Client: An arginine on my target, inosine-5'-monophosphate dehydrogenase, is met by both chains of my antibody Fv. What surrounds it?

Target: MARRIADVMTRRVVYLPADTPLDEAAQAMRDQGIGDVVVTQGPAVSGIVTDRDIVVRAVAEGLAPAKTTLGAIATRELIMIEESATVEEAVQAMRSRAVRRLVVCDAERNAVGLLSLSDIALLPLPSAA

Starting Fv: VH: QVQLVQSGAEVKKPGSSVKVSCKASGGTFRYYIFNWVRQAPGQGLEWMGGIIPYDGTANYAQKFQGRVTITADKSTSTAYMELSSLRSEDTAVYYCARSPLFVNDFGSELDVWGQGTTVTVSS VL: QSVLTQPPSASGTPGQRVTISCSGSSSNIGSSLVNWYQQLPGTAPKLLIYDDNERPSGVPDRFSGSKSGTSASLAISGLQSEDEADYYCAAWDSSLSALVFGGGIKLTVL

In silico complex, binder last:
């Protein structure tokens, strides 16, 4: 049975503006129990930042969280996929584009969800040989 | 712990305006949506609009366009709702409530609510 | 005249399971997350269920939410007298660009 992205994606998608300081972004992630946020520039989605990105791209580089913004560390190339696509198509897109997350969009290209490798790993999978 | 504390009850005459305040404490203010929801006596909940204090972006329910102004003061962590040209049917309890920022809606998850402010419009 | 439709009242006895319905459309429940609010008499509403079926900290697991198509349901198992309250469903409506609520349902515990 081919599963659809819409059935497994994270629908609760929180965003923060690109000029949000990283310490405040980390507080939001902690307080809302989320591991990533969508980054916006005005009304437009401009990137994604994960809690891992904060560790790797800021803390590991000795950057001060209060003086570094989400925009400074965000992954700017957004890979989008339609919510009607299958999980198999999503895995292929992640592999071919070397990304661990996809922005899921509707037919009008509005962001409606996020899909991560973690979302896929939680699926009950048939036994493989 | 985040708390929203609203200004006290008001009695107003028809045709006047009212401004209700909502002070946030115990959490971040500017990276949430602060919504205003009213409830007339014996009635249900009605969304009026909301604001993102960070950049001042405000959205209003169409019913209230032109009569409601929602603002925020980041320095005091306080949101405001002003309703003008008051009518007797504006008698209600006015709540502020906050939501995380969501990409495809304007504040549907109201996770913290103020205590409410009763506004009575009578001649 | 609520955009989301709920029956005006429901009742049950202690220990029963009660289901509270909420009907909408493709522009709201069908495309957006559903939240539920509990309003005890004389108090402000509080978030009871979010993200269709998630419970905030402090909400007992006898409260559960579900969604199918353009309809949502709140189930209360093991009904208790303190569950007597008004219950509202809510969702974002993309065609109205507005947060919409059900008309509310008064639950009476007999």

Consultant: That is target Arg12, numbering each chain sequentially, with HC and LC marking the antibody's heavy and light chains. It forms a salt bridge with HC Glu109 and lies against HC Phe102 and LC Leu33, Tyr50 and Asp51. Nearby, the CDR-H3 backbone pairs with target Val13 and Tyr15. All structures and outcomes here are computed, not measured.

Client: True or false: HC P100K+L101K makes the Fv a weaker binder.

Consultant: True, it is predicted to be far weaker. In the starting CDR-H3, HC Pro100 rests on target Gln32, while HC Leu101 lies against target Tyr15 and hydrogen-bonds to its backbone. With the lysines, no reliable binding arrangement emerges. Charged side chains may suit this patch poorly, though neither can be blamed alone. The start remains the incumbent.

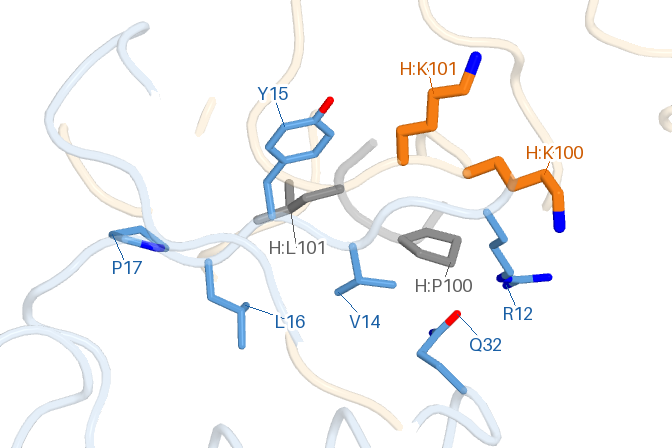
HC P100K+L101K near target Tyr15 and Gln32, with old side chains gray, new ones orange and target residues blue. Each close-up shows one of several predicted models, with close polar atoms joined by dashes; only those that persist from model to model count as bonds in the text.

Client: How does HC R30H+V103S affect recognition of the target?

Consultant: Predicted recognition suffers greatly. HC Arg30 only grazes target Glu24, but HC Val103 pairs backbones with target Val13 and nestles among Val13, Tyr15, Val38 and Ala111. The variant cannot be placed with confidence. Putting a small polar serine in that hydrophobic cluster is a plausible cause, although the substitutions come together.

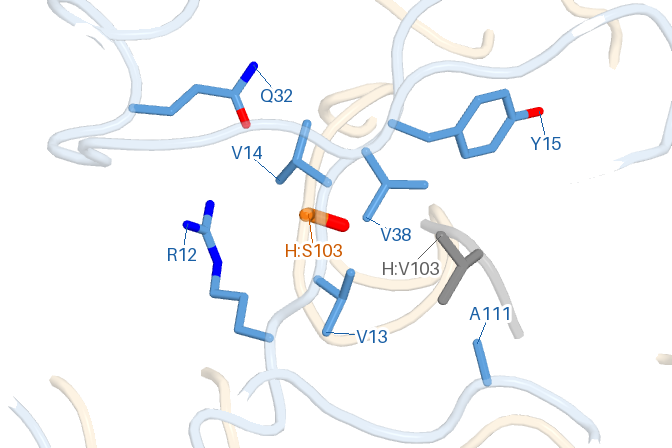
HC V103S laid onto the earlier design's pose, among target Val13, Tyr15, Val38 and Ala111.

Client: Is HC D111N something I'd regret ordering, binding-wise?

Consultant: No, predicted binding improves greatly, and this design becomes the incumbent. HC Asp111 in CDR-H3 has no steady partner on the target, whereas asparagine hydrogen-bonds to target Gln32. The amide sheds a charge and can donate hydrogen bonds, which may explain the gain. Elsewhere, HC Thr28 reaches target Glu24, HC Tyr31 trades target Leu16 for Pro21, and HC Val103 leaves target Val38.

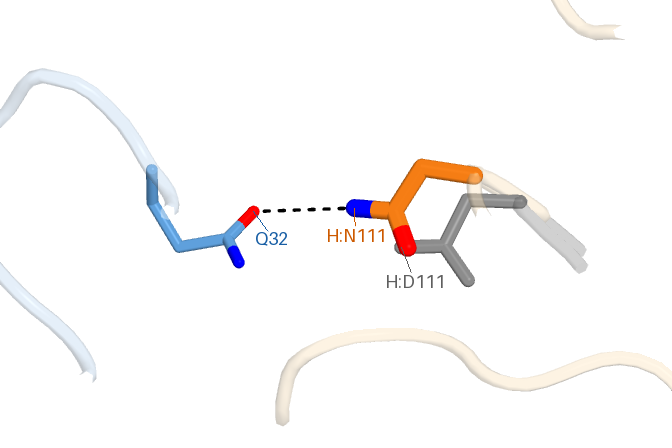
HC D111N beside target Gln32.

Client: Which direction does binding move with HC Y54N?

Consultant: Steeply downward, in the prediction. HC Tyr54 in CDR-H2 lies against target Pro17 and Asp19 and hydrogen-bonds to the latter. Asparagine yields no dependable complex, perhaps because it lacks the ring's surface and reach.

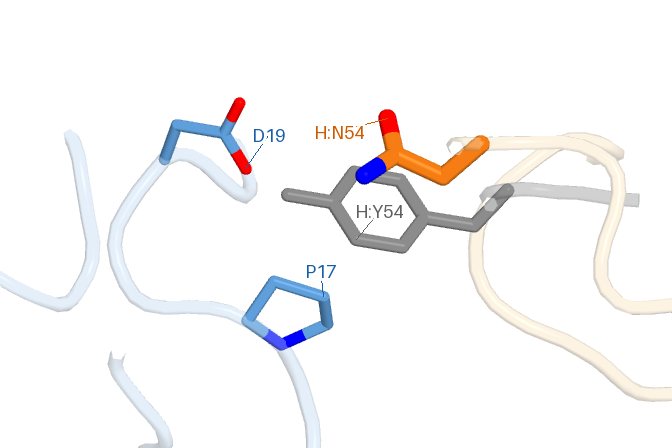
HC Y54N beside target Pro17 and Asp19.

Client: Would LC S31G count as an affinity-maturing substitution?

Consultant: No, predicted affinity stays about flat, and the incumbent stands. LC Ser31 in CDR-L1 has a backbone hydrogen bond with target Arg11, which glycine merely brushes. That bond seems to contribute little by itself.

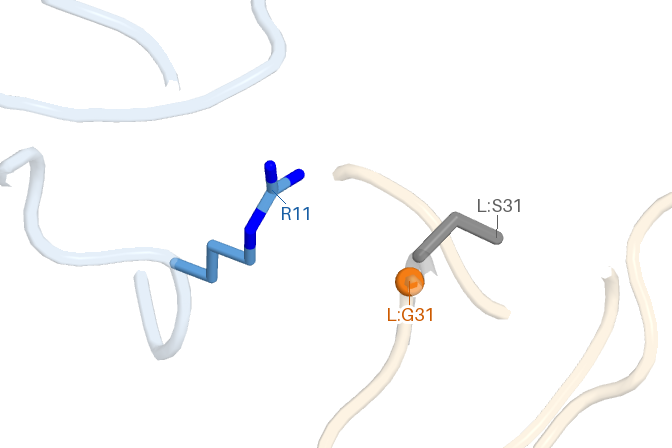
LC S31G beside target Arg11.

Client: True or false: LC Y50E+D51N would outperform the incumbent.

Consultant: False, it is expected to underperform badly. Framework LC Tyr50 and CDR-L2 Asp51 both sit against target Arg12. The new glutamate forms a salt bridge with it, and the asparagine stays in contact. LC Ser31 loses its bond to target Arg11, while HC Tyr31 regains target Leu16. The added bridge apparently cannot make up for losing the ring, the aspartate's charge, or both.

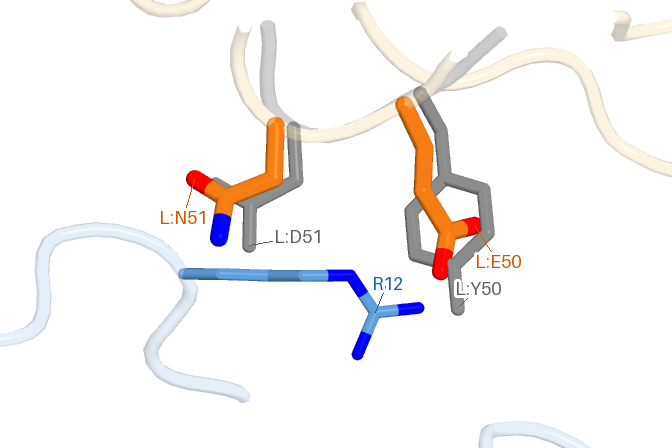
LC Y50E+D51N around target Arg12.

Client: True or false: HC T28K+R30T weakens binding.

Consultant: True, modelled binding is much weaker. In the incumbent's CDR-H1, HC Thr28 touches target Glu24, and HC Arg30 has no lasting contact. A lysine near a glutamate sounds attractive, but the variant has no trustworthy placement, and the contacts do not reveal why.

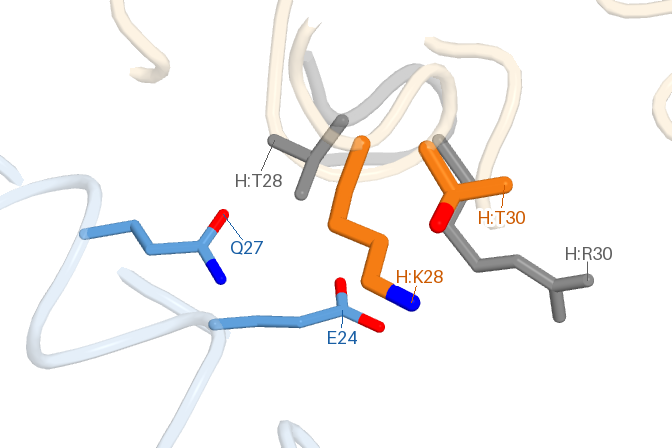
HC T28K+R30T laid onto the earlier design's pose, near target Glu24 and Gln27.

Client: Could you help me understand what HC Y54H does to recognition?

Consultant: Computed recognition suffers severely. Tyrosine's contacts with target Pro17 and Asp19 give way to an uncertain complex. Histidine is aromatic but, like asparagine, may be too short to cover the proline while bonding to the aspartate.

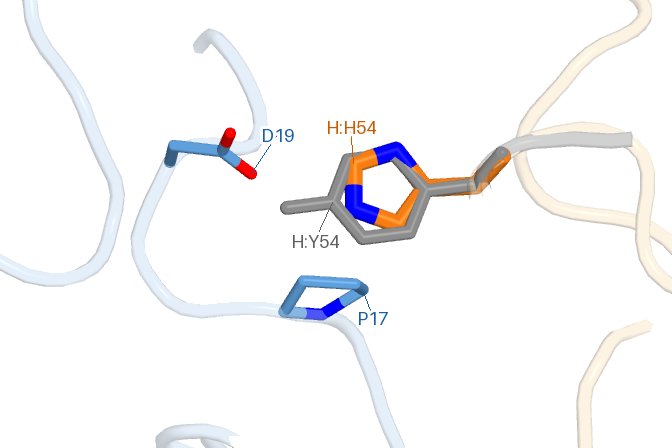
HC Y54H laid onto the earlier design's pose, beside target Pro17 and Asp19.

Client: Would I regret ordering HC L101V?

Consultant: Probably; predicted binding gets far worse. Leucine engages target Tyr15 through both backbone and side chain, whereas valine gives no convincing bound structure. Both are hydrophobic, so leucine's length or shape seems to matter.

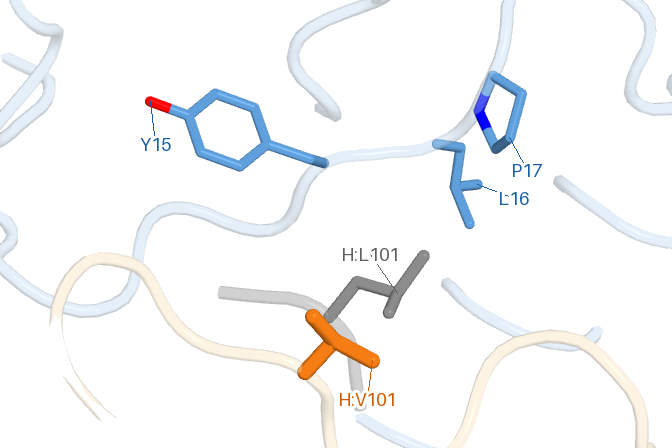
HC L101V near target Tyr15, Leu16 and Pro17.

Client: Which way does binding go with HC Y31F?

Consultant: Sharply downward, as modelled. HC Tyr31 touches target Pro17, Thr20, Pro21 and Glu24, and phenylalanine exchanges Pro21 for Leu16. HC Thr28 gains target Gln27 and HC Arg30 bridges to target Glu24, but the hydrogen bonds from HC Asn111 to target Gln32 and LC Ser31 to target Arg11 disappear. These mixed changes do not readily explain so large a drop.

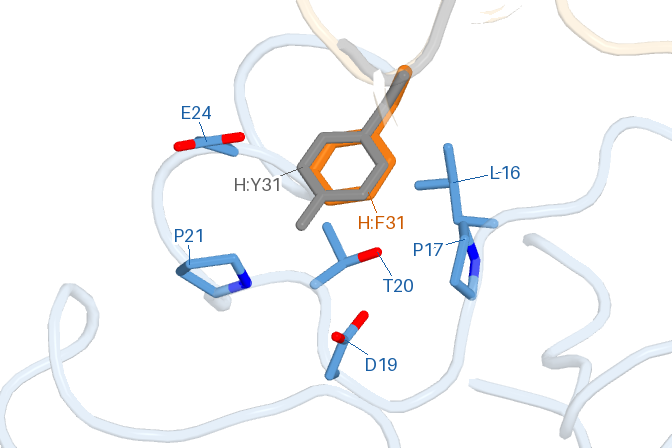
HC Y31F among target Leu16, Pro17, Thr20, Pro21 and Glu24.

Client: Would HC Y31L+F102L+N104M mature affinity?

Consultant: Yes, predicted affinity rises, and all three join HC D111N in the new incumbent. HC Leu31 settles on target Leu16 and Pro17, giving up tyrosine's contacts with Thr20, Pro21 and Glu24. HC Leu102 only skims target Arg12 through Tyr15, where phenylalanine pressed on Arg12 and Val14. HC Met104 keeps asparagine's contact with target Val112 and adds Arg11. HC Arg30 gains a salt bridge to target Glu24, while LC Ser31 loses its bond to target Arg11. No single substitution can take the credit.

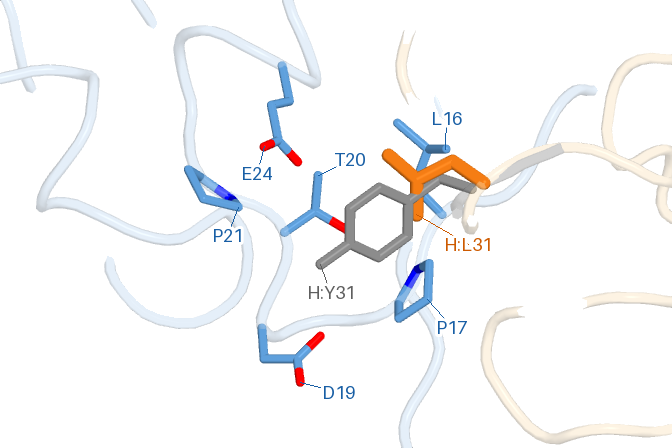
HC Y31L near target Leu16, Pro17, Thr20 and Glu24.

Client: True or false: HC M104N + LC S31R would beat that incumbent.

Consultant: True, it is predicted to bind better, and both substitutions carry forward. Where serine hardly reached target Arg11, LC Arg31 makes a backbone hydrogen bond, plus a salt bridge to target Glu83. The restored HC Asn104 releases target Arg11 but keeps Val112, which HC Val103 now also touches. HC Asn111 loses its bond to target Gln32. The new charge pair plausibly helps, though its effect is not isolated.

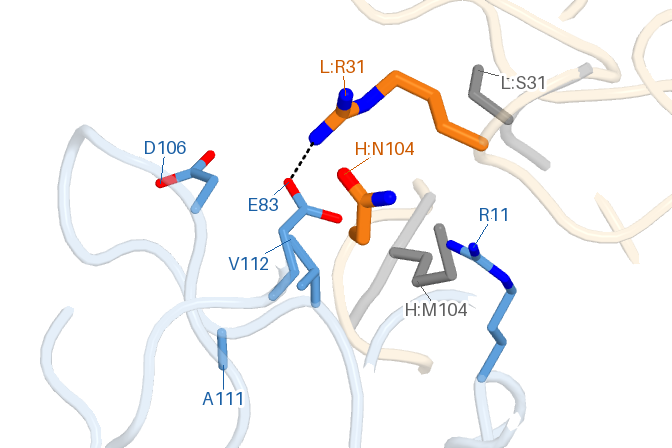
HC M104N + LC S31R near target Arg11, Glu83 and Val112.

Client: True or false: HC L101I makes a weaker binder.

Consultant: True, predicted binding falls a long way. Isoleucine retains leucine's backbone bond and side-chain contact with target Tyr15, so the contacts leave this unexplained. Like valine, it branches next to the backbone, which may fit poorly here.

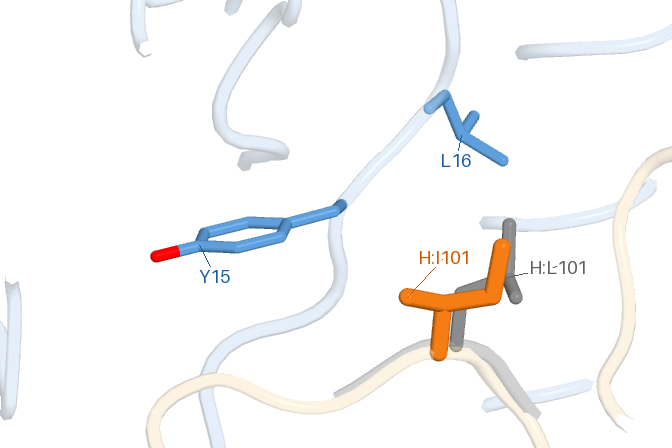
HC L101I beside target Tyr15 and Leu16.

Client: What happens to recognition with HC Y54M+V103L+N104I?

Consultant: It is predicted to suffer, so the incumbent stays. HC Met54 keeps target Pro17 but loses Asp19, hydrogen bond included. HC Leu103 preserves valine's contacts except target Val112, while HC Ile104 keeps Val112 and adds target Arg11. HC Asn111 regains target Gln32, and HC Leu102 leaves target Val14. Losing tyrosine's bond would fit the other HC Tyr54 results, but any of these substitutions could contribute.

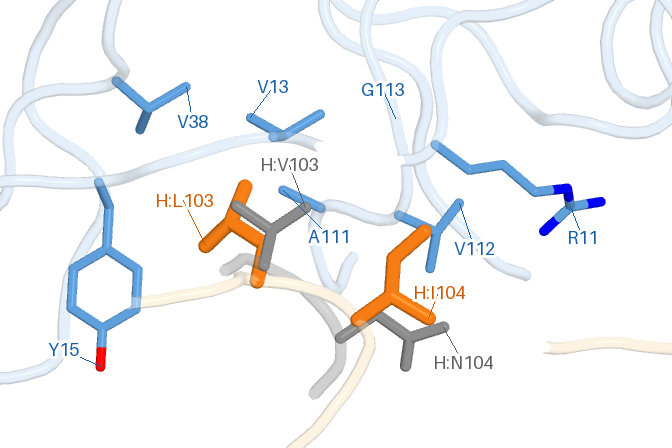
HC V103L+N104I near target Arg11, Val13, Tyr15, Ala111 and Val112.

Client: Which design comes out best overall?

Consultant: The one carrying HC Y31L+F102L+D111N and LC S31R, which has a confidently modelled interface and is predicted to bind far better than the start.

Final Fv: VH: QVQLVQSGAEVKKPGSSVKVSCKASGGTFRLYIFNWVRQAPGQGLEWMGGIIPYDGTANYAQKFQGRVTITADKSTSTAYMELSSLRSEDTAVYYCARSPLLVNDFGSELNVWGQGTTVTVSS VL: QSVLTQPPSASGTPGQRVTISCSGSSSNIGRSLVNWYQQLPGTAPKLLIYDDNERPSGVPDRFSGSKSGTSASLAISGLQSEDEADYYCAAWDSSLSALVFGGGIKLTVL

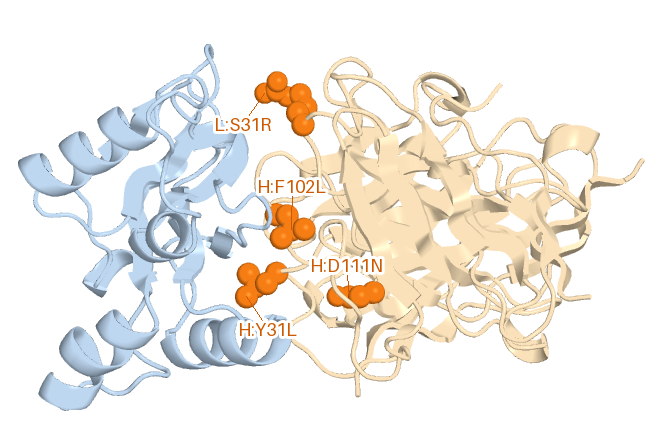
The whole final complex, with the target pale blue, the binder pale orange and side chains that differ from the start as orange spheres.

Client: So what does this target want from a binder?

Consultant: The predictions favor a CDR-H3 that pairs backbones with target Val13 and Tyr15, with leucine at HC 101 and a compact hydrophobic valine at HC 103. They favor tyrosine at HC 54, spanning target Pro17 and Asp19, and neutral asparagine over aspartate at HC 111, although its bond to target Gln32 comes and goes. Target Arg12 is best served by keeping HC Glu109 with LC Tyr50 and Asp51. Leucines at HC 31 and 102, and LC Arg31 facing target Glu83, are supported only in combinations.

They argue against valine or isoleucine at HC 101, asparagine or histidine at HC 54, and phenylalanine at HC 31. With less certainty about individual blame, they also disfavor lysines at HC 100 and 101, serine at HC 103, and the pairs HC T28K+R30T and LC Y50E+D51N. Here, neither an added salt bridge nor a similar side chain guarantees that predicted binding holds.